# Mutating a nanobody against an IrrE N-terminal-like domain

## The starting design

The starting design was a 115-residue nanobody modelled against an IrrE N-terminal-like domain-containing protein from Lactobacillaceae.

Target: MQEIINSLFNYAFDHDIQVTYTDKLLAKTRSFADIPTRSIVINANEPNQRRLPLIIAHEISHVLQCDINDAKLNFSTALKPHYEQKANVNAIDLLIPFYVEEKELYQINVDEFMELFAIPSSWRDICITEMQKTNIS

Starting nanobody: QVQLVESGGALVQPGGSLRLSCAASGFTDRIQLIRWYRQAPGKEREWVAGMIVVVGRLSYEDSVKGRFTISRDDARNTVYLQMNSLKPEDTAVYYCNVLSFGEYWGQGTQVTVSS

Predicted complex (target, then binder):
């Protein structure tokens, strides 16, 4: 788990994304992205620690789904359903390698992947779609 | 009921100064991000300055660095944008933007820099 979190932070740094990992927020406070500054703030007090990789990947994906020209976008544009959906898809794409590493195709199970990272059940179709893209030969 | 009210926009000559205010009320959750945006006629809205509240990090768009300063009065729950050395290119409607549980916008205040 910690190795995956460290890998996601390194991925963020490699993409010029500034990471603040803080225990100064209330447990209920959401982690967030600040797109104009290419910054993410991750709440270390997340009640479900297994979900931290998904949370980190999701905030990274908000920054990555906007190019440098989109740094001028207001958040109301970034909160539109299609931007949120893009961030969700990219977040799943970032997590899949950590699950499928060193697995054979018959060992891959979407429900096991979702349980590993505490992925919400409403995201199951995204997980299926993105895992199929990875496993189609 | 969450409200953001900008004020302080005016007509000013090049080289002049203005101080914009953003009064925040009705927030039940902590404010996480405070930002100023601006929109000139015929242009897209653009980010100008921001503060990540939990760490006190201030950031500025390159064209306003050294001229604009964002600050906060915690007692009055008010955010300020001090604008110095104003240029005609700074002419725009300036908007306050806040992230808390949700994202909120003010109605904007007009800044005009002209001879």
């Amino acid at each position: 788990m910690q190795e995956i979190i460290n890998s996601l932070f390194n991925y963020a740094f490699d993409h010029d994304i500034q990471v603040t990992y803080t225990d100064k927020l209330l447990a209920k406070t959401r982690s967030f992205a600040d797109i104009p500054t290419r910054s993410i703030v991750i709440n270390a007090n997340e009640p479900n620690q297994r979900r931290l990789p998904l949370i980190i990947a999701h905030e990274i994906s908000h920054v990555l789904q906007c190019d440098i020209n989109d740094a001028k976008l207001n958040f109301s544009t970034a909160l539109k359903p299609h931007y949120e959906q893009k961030a969700n898809v990219n977040a799943i794409d970032l997590l899949i390698p950590f699950y499928v590493e060193e697995k054979e195709l018959y060992q891959i199970n979407v429900d096991e992947f979702m349980e590993l990272f505490a992925i919400p059940s409403s995201w199951r179709d995204i997980c299926i779609t993105e895992m199929q893209k990875t496993n189609i030969s | 009921q969450v409200q953001l009210v900008e004020s302080g926009g005016a007509l000013v000559q090049p080289g002049g100064s203005l101080r914009l205010s953003c009064a925040a009320s009705g927030f039940t959750d902590r404010i996480q991000l405070i930002r100023w945006y601006r929109q000139a006629p015929g242009k897209e809205r653009e980010w100008v300055a921001g503060m990540i509240v939990v760490v006190g990090r201030l950031s500025y768009e390159d064209s306003v660095k050294g001229r604009f300063t964002i600050s906060r009065d915690d007692a009055r729950n008010t955010v300020y944008l001090q604008m110095n050395s104003l240029k005609p290119e700074d002419t725009a409607v300036y908007y306050c933007n806040v992230l808390s549980f949700g994202e909120y916008w003010g109605q904007g205040t007009q800044v005009t820099v002209s001879s």

Numbering is sequential along each chain. All structures and effects described here were computed, and none was confirmed by experiment.

In CDR1, Q32 and L33 lay against target F32, a strand residue, and Q32 hydrogen-bonded to the backbone of target R30. Binder D29 and R35 formed salt bridges with target K28 and D34, respectively. In CDR2, V54 touched target L25, while R57 lay against target Q18 and hydrogen-bonded to target T20. In CDR3, L99 met target F32, and E103 hydrogen-bonded to the target backbone at F75 and S76. Framework W47 rested on target P36 and T37, and W105 on target N74.

Each candidate was compared with the baseline, the best design up to that point.

## Q32N, L33T, R35I and E103I

Together, Q32N, L33T, R35I and E103I were predicted to destabilize the complex strongly. The candidate could not be placed reliably on the target. It had shortened two side chains facing target F32 and removed the charge paired with target D34, but no single mutation could be blamed.

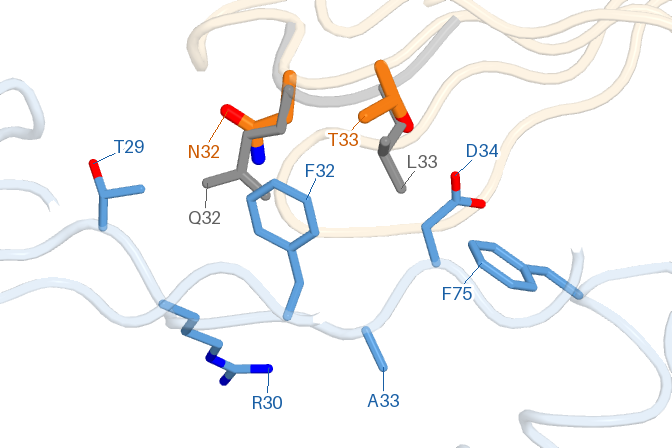
Q32N and L33T overlaid on the earlier pose near target R30, F32 and D34, with old side chains gray, new ones orange and target residues blue. Dashes in these pictures mark polar contacts in a single prediction; only those that persist from model to model count as bonds in the text.

## R57N and S59R

Predicted binding was greatly reduced by R57N with S59R, and the binding mode became uncertain. In CDR2, the shorter asparagine may have failed to reach target Q18 and T20, while arginine added bulk where serine had only grazed target T37.

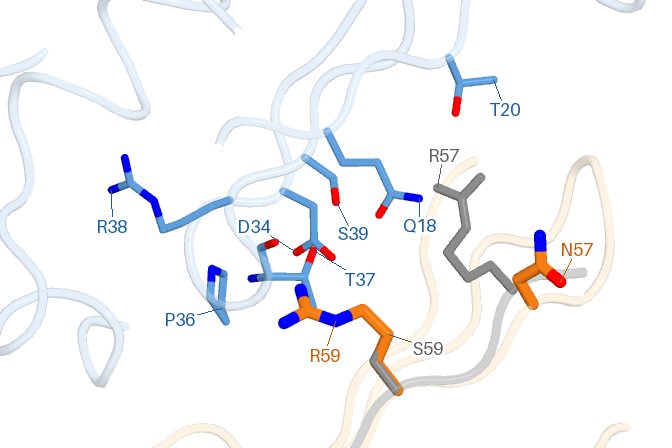
R57N and S59R overlaid on the earlier pose near target Q18, T20 and T37.

## L99V

The predicted effect of L99V in CDR3 was positive, and this candidate became the baseline. Leucine had touched target F32, whereas the smaller valine made no lasting contact. Binder Q32 also lost its backbone hydrogen bond to target R30, so the contacts did not explain the gain.

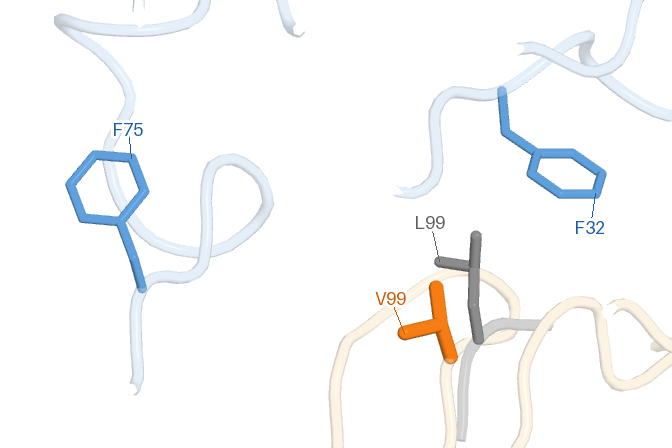
L99V near target F32 and F75.

## I52N

I52N in CDR2 was predicted to destabilize the complex. Isoleucine had brushed target F32, D34, S39 and V41, and asparagine settled against F32. Binder Q32 regained its hydrogen bond, but R57 lost its own to target T20 and V54 left target K24. In this setting, the losses may have outweighed the gains.

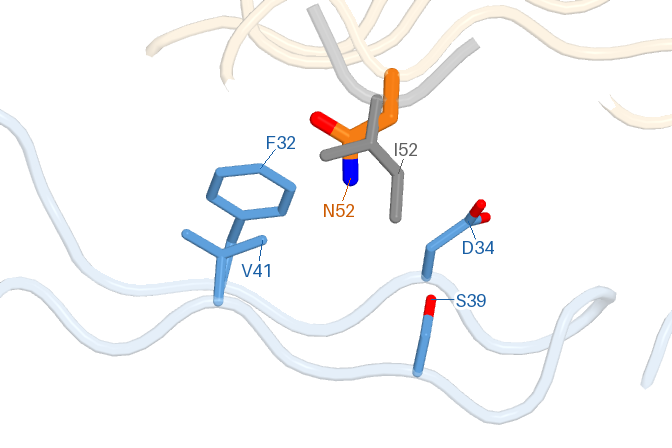
I52N near target F32, D34, S39 and V41.

## I34L and F101D

With I34L in CDR1 and F101D in CDR3, predicted binding was improved, and both were carried forward. Neither position held a stable target contact before or after. Binder R30 gained a hydrogen bond to the backbone of target K24, suggesting an indirect effect on the loops that could not be assigned to either mutation.

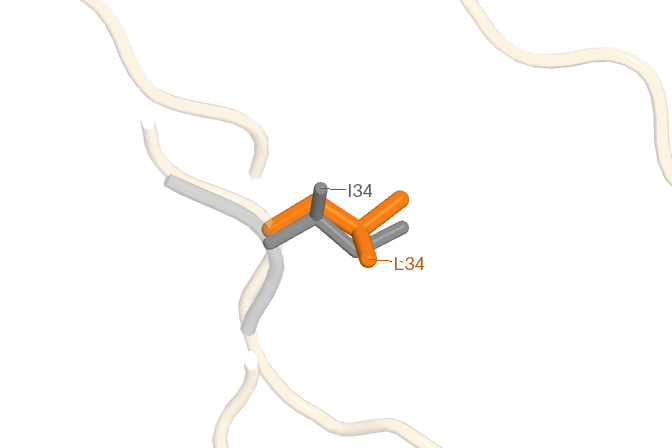
I34L, with no target residue close enough to be drawn.

## Q32M

Q32M had a large negative predicted effect. Methionine lay against target F32 as glutamine had, and binder R30 and E103 even gained contacts. These changes did not account for the decline, but greater hydrophobicity at position 32 was evidently not enough.

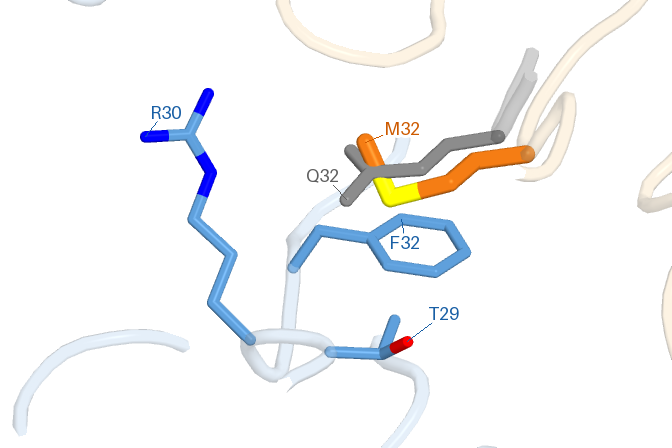
Q32M near target T29, R30 and F32.

## Q32A and V55I

Pairing Q32A with V55I sharply reduced predicted binding. Alanine still touched target F32, and position 55 in CDR2 still only skimmed target T20. Binder R57, however, lost its hold on target Q18 and T20, a possible cause that either mutation could have triggered.

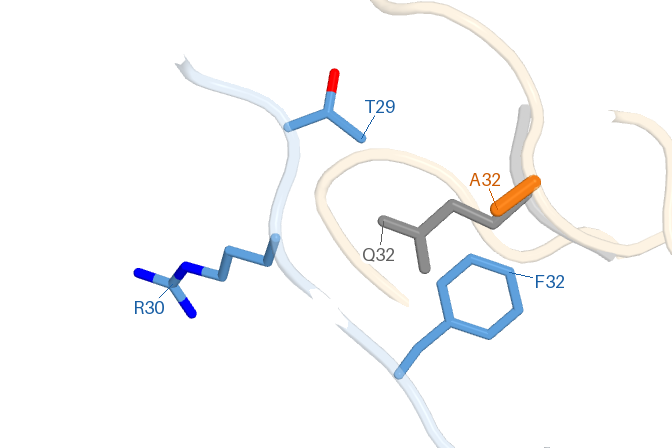
Q32A near target T29, R30 and F32.

## I52T

I52T was predicted to destabilize the complex markedly. Threonine rested on target F32, replacing isoleucine's light contacts with target F32, D34, S39 and V41. The smaller side chain may have fitted this site poorly, though the contacts offered little to explain so large a drop.

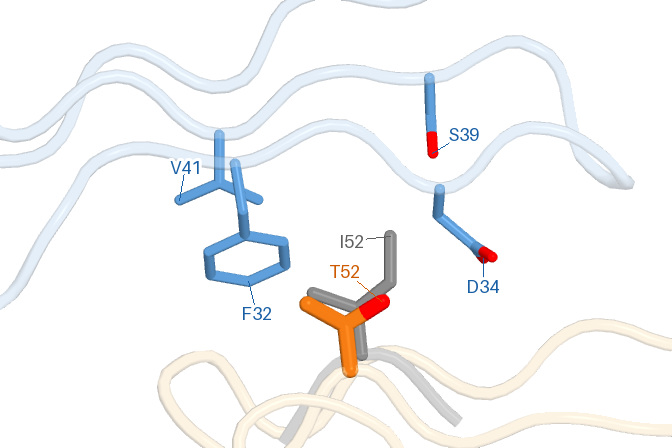
I52T near target F32, D34, S39 and V41.

## R35F and R57Y

For R35F with R57Y, the predicted effect was strongly negative, and no dependable pose emerged. Both arginines had made polar contacts, R35 with target D34 and R57 with target T20. An uncharged aromatic ring could not reproduce the salt bridge at position 35.

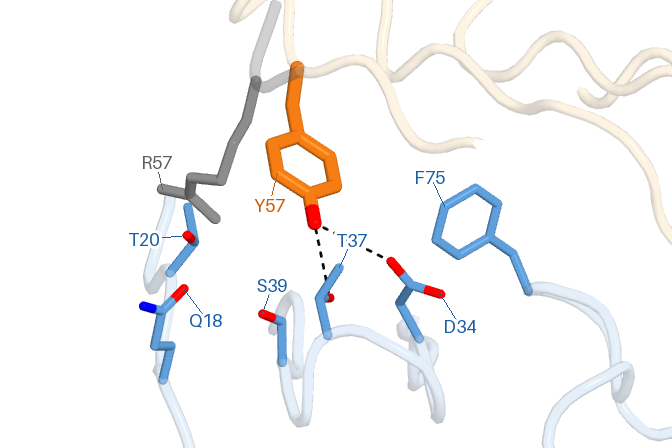
R57Y near target Q18, T20 and S39.

## R57Y

R57Y alone reduced predicted binding. Tyrosine only grazed target Q18 and S39, and the hydrogen bond to target T20 was gone, although binder V55 moved against that residue. The decline was milder than with R35F included, which suggested that R35 helped to anchor the pose.

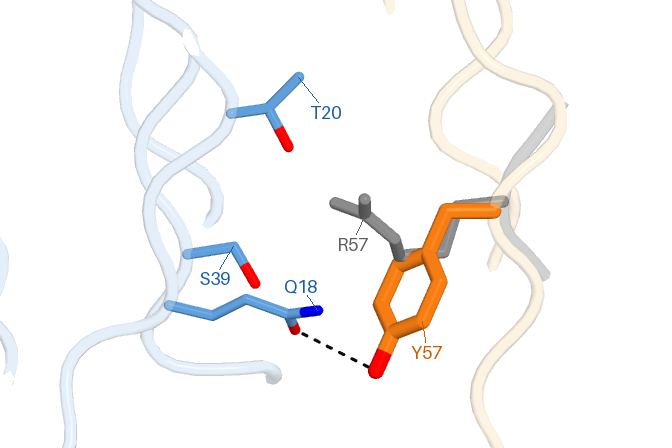
R57Y near target Q18, T20 and S39.

## V54I

The predicted effect of V54I was negative. Like valine, isoleucine lay against target loop residues K24 and L25. Its extra carbon found no new partner in this setting, and the contacts gave no clear reason for the loss.

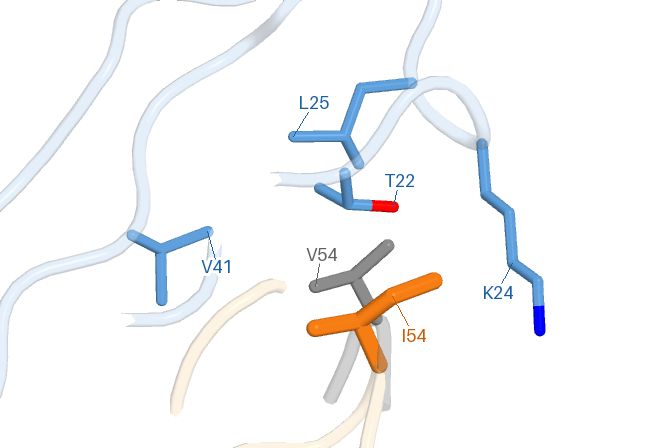
V54I near target T22, K24, L25 and V41.

## Q32L, L33H, R35K and R57L

Predicted binding fell steeply with Q32L, L33H, R35K and R57L, leaving the pose unresolved. Histidine brought polarity to a contact with target F32, lysine kept the charge facing target D34 but changed its geometry, and L57 had no side-chain donor for target T20. Any of these, or Q32L, could have contributed.

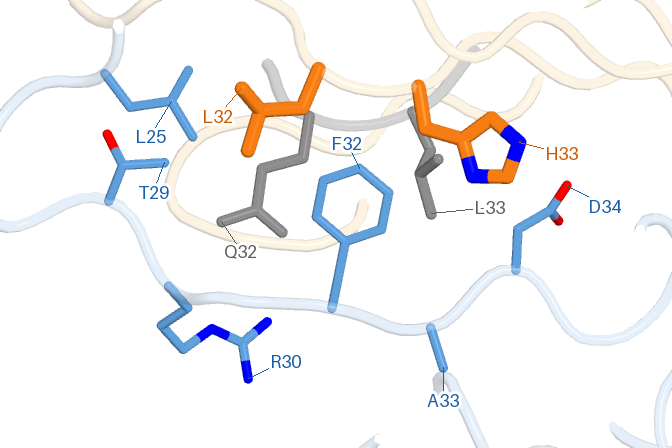
Q32L and L33H near target L25, F32 and D34.

## R30M, Q32I, I52N and V54I

The combination of R30M, Q32I, I52N and V54I was predicted to stabilize the complex, and it became the baseline. In CDR1, M30 traded arginine's backbone hydrogen bond for packing against target K24 and L25. Binder I32 reached target L25 and V41 as well as F32, a hydrophobic patch suited to its branched side chain.

In CDR2, I54 moved from target K24 and L25 to T20 and T22. Binder N52 now hydrogen-bonded to target T20, while R57 gave up that bond. Binder V99 also came against target F32. I52N and V54I had each been unfavorable alone, so their value seemed to depend on their neighbors, perhaps because CDR1 now covered target L25 and CDR2 could settle on the strand.

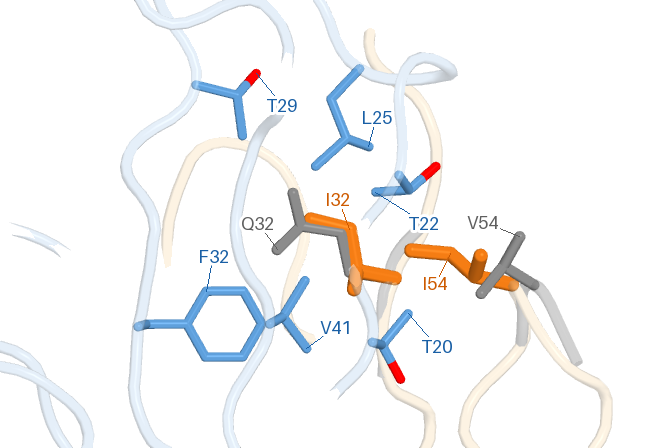
V54I and Q32I near target T20, T22, L25, F32 and V41, with the old binder overlaid on the new pose.

## N52W, I54L, S59E and V99I

N52W, I54L, S59E and V99I had a strongly negative predicted effect. The candidate had no trustworthy placement. Bulky tryptophan may have disrupted the site where N52 bonded to target T20, but the other mutations also altered side chains near target T22, T37 and F32.

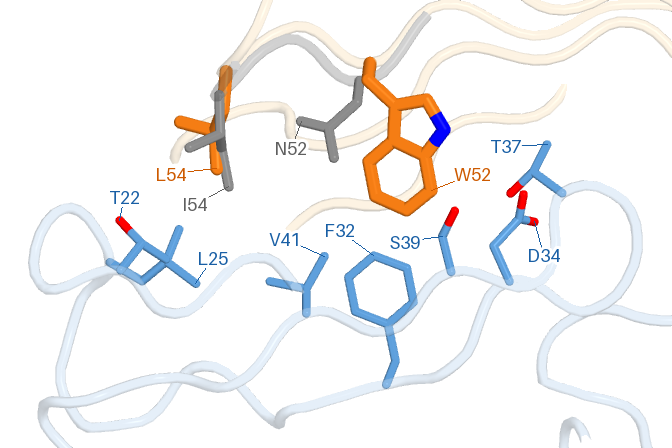
N52W and I54L near target T22, F32, D34 and V41.

## I32S, L34I, V53L and V99L

Introducing I32S, L34I, V53L and V99L reduced predicted binding. Serine kept target F32 but lost L25 and V41, L99 retained the contact with target F32, and positions 34 and 53 still had no regular partner. The pose shifted, bringing binder I54 onto target F32 and V41 and breaking the salt bridge from R35 to target D34. The new packing apparently failed to compensate.

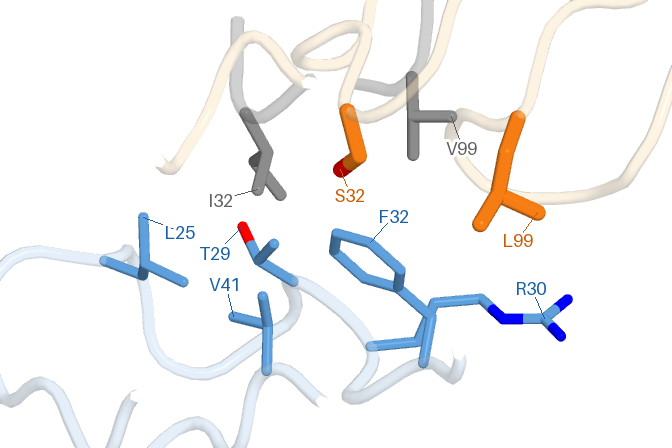
I32S and V99L near target L25, F32 and V41.

## N52T

N52T was predicted to destabilize the complex severely. Threonine lost the hydrogen bond to target T20 and only brushed target D34 and V41. Binder I32 also left target L25 and V41, and M30 left target K24. Asparagine's longer reach and amide group therefore seemed to support the arrangement of both loops.

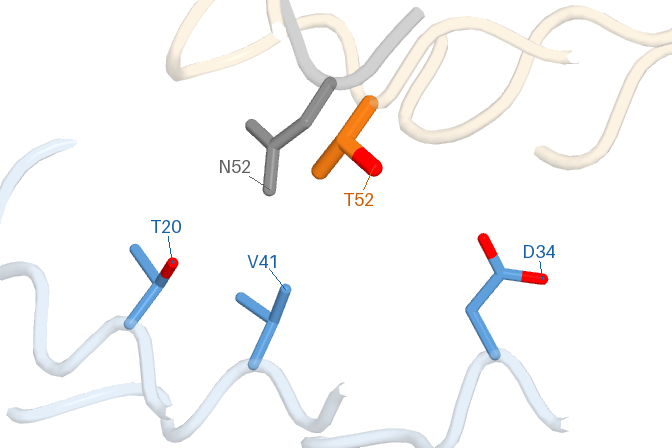
N52T near target T20, D34 and V41.

## M30S, I32S, L34I and V99I

With M30S, I32S, L34I and V99I, predicted binding was much reduced. Positions 30, 34 and 99 had no persistent target contact, and S32 touched only target F32. Binder I54 moved onto target L25 and V41, and N52 lost its bond to target T20. The small serines may have vacated a patch that drew CDR2 out of place, though no mutation was isolated.

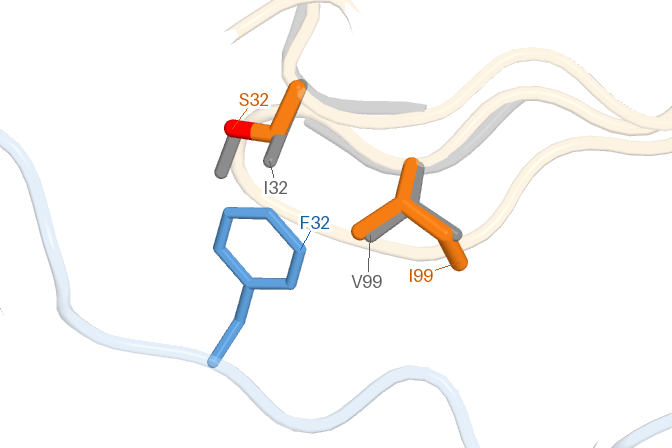
I32S and V99I near target F32, with the old binder overlaid on the new pose.

## The final design

The best design carried R30M, Q32I, I34L, I52N, V54I, L99V and F101D. Its interface was modelled with confidence, and predicted binding was greatly improved over the start.

Final nanobody: QVQLVESGGALVQPGGSLRLSCAASGFTDMIILLRWYRQAPGKEREWVAGMNVIVGRLSYEDSVKGRFTISRDDARNTVYLQMNSLKPEDTAVYYCNVVSDGEYWGQGTQVTVSS

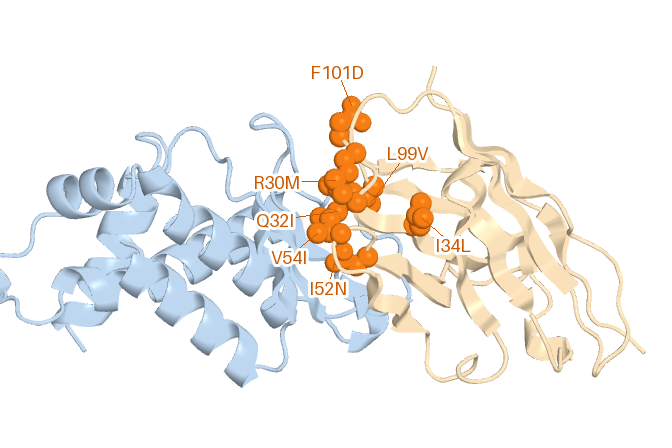
The final complex, with the target pale blue, the binder pale orange and side chains that differ from the start as orange spheres.

## What this target wants from a binder

The predictions favored hydrophobic coverage of target L25, F32 and V41, supplied by binder M30, I32, L33 and V99. Alongside it, they favored an amide at binder position 52 to bond with target T20, and isoleucine at 54 against target T20 and T22. Positions 30, 32, 52 and 54 were favorable as a set.

The best model also kept a positive R35 opposite target D34 and a negative D29 opposite target K28. Framework Y37, E44, W47 and W105 lined the target's K72–F75 segment, with W47 also covering target P36 and T37. These framework positions and D29 were never varied.

The predictions disfavored threonine at binder position 52, methionine at 32, and tyrosine at 57 while arginine there bonded to target T20. Combinations that replaced R35 or put a small side chain at 32 also fared poorly.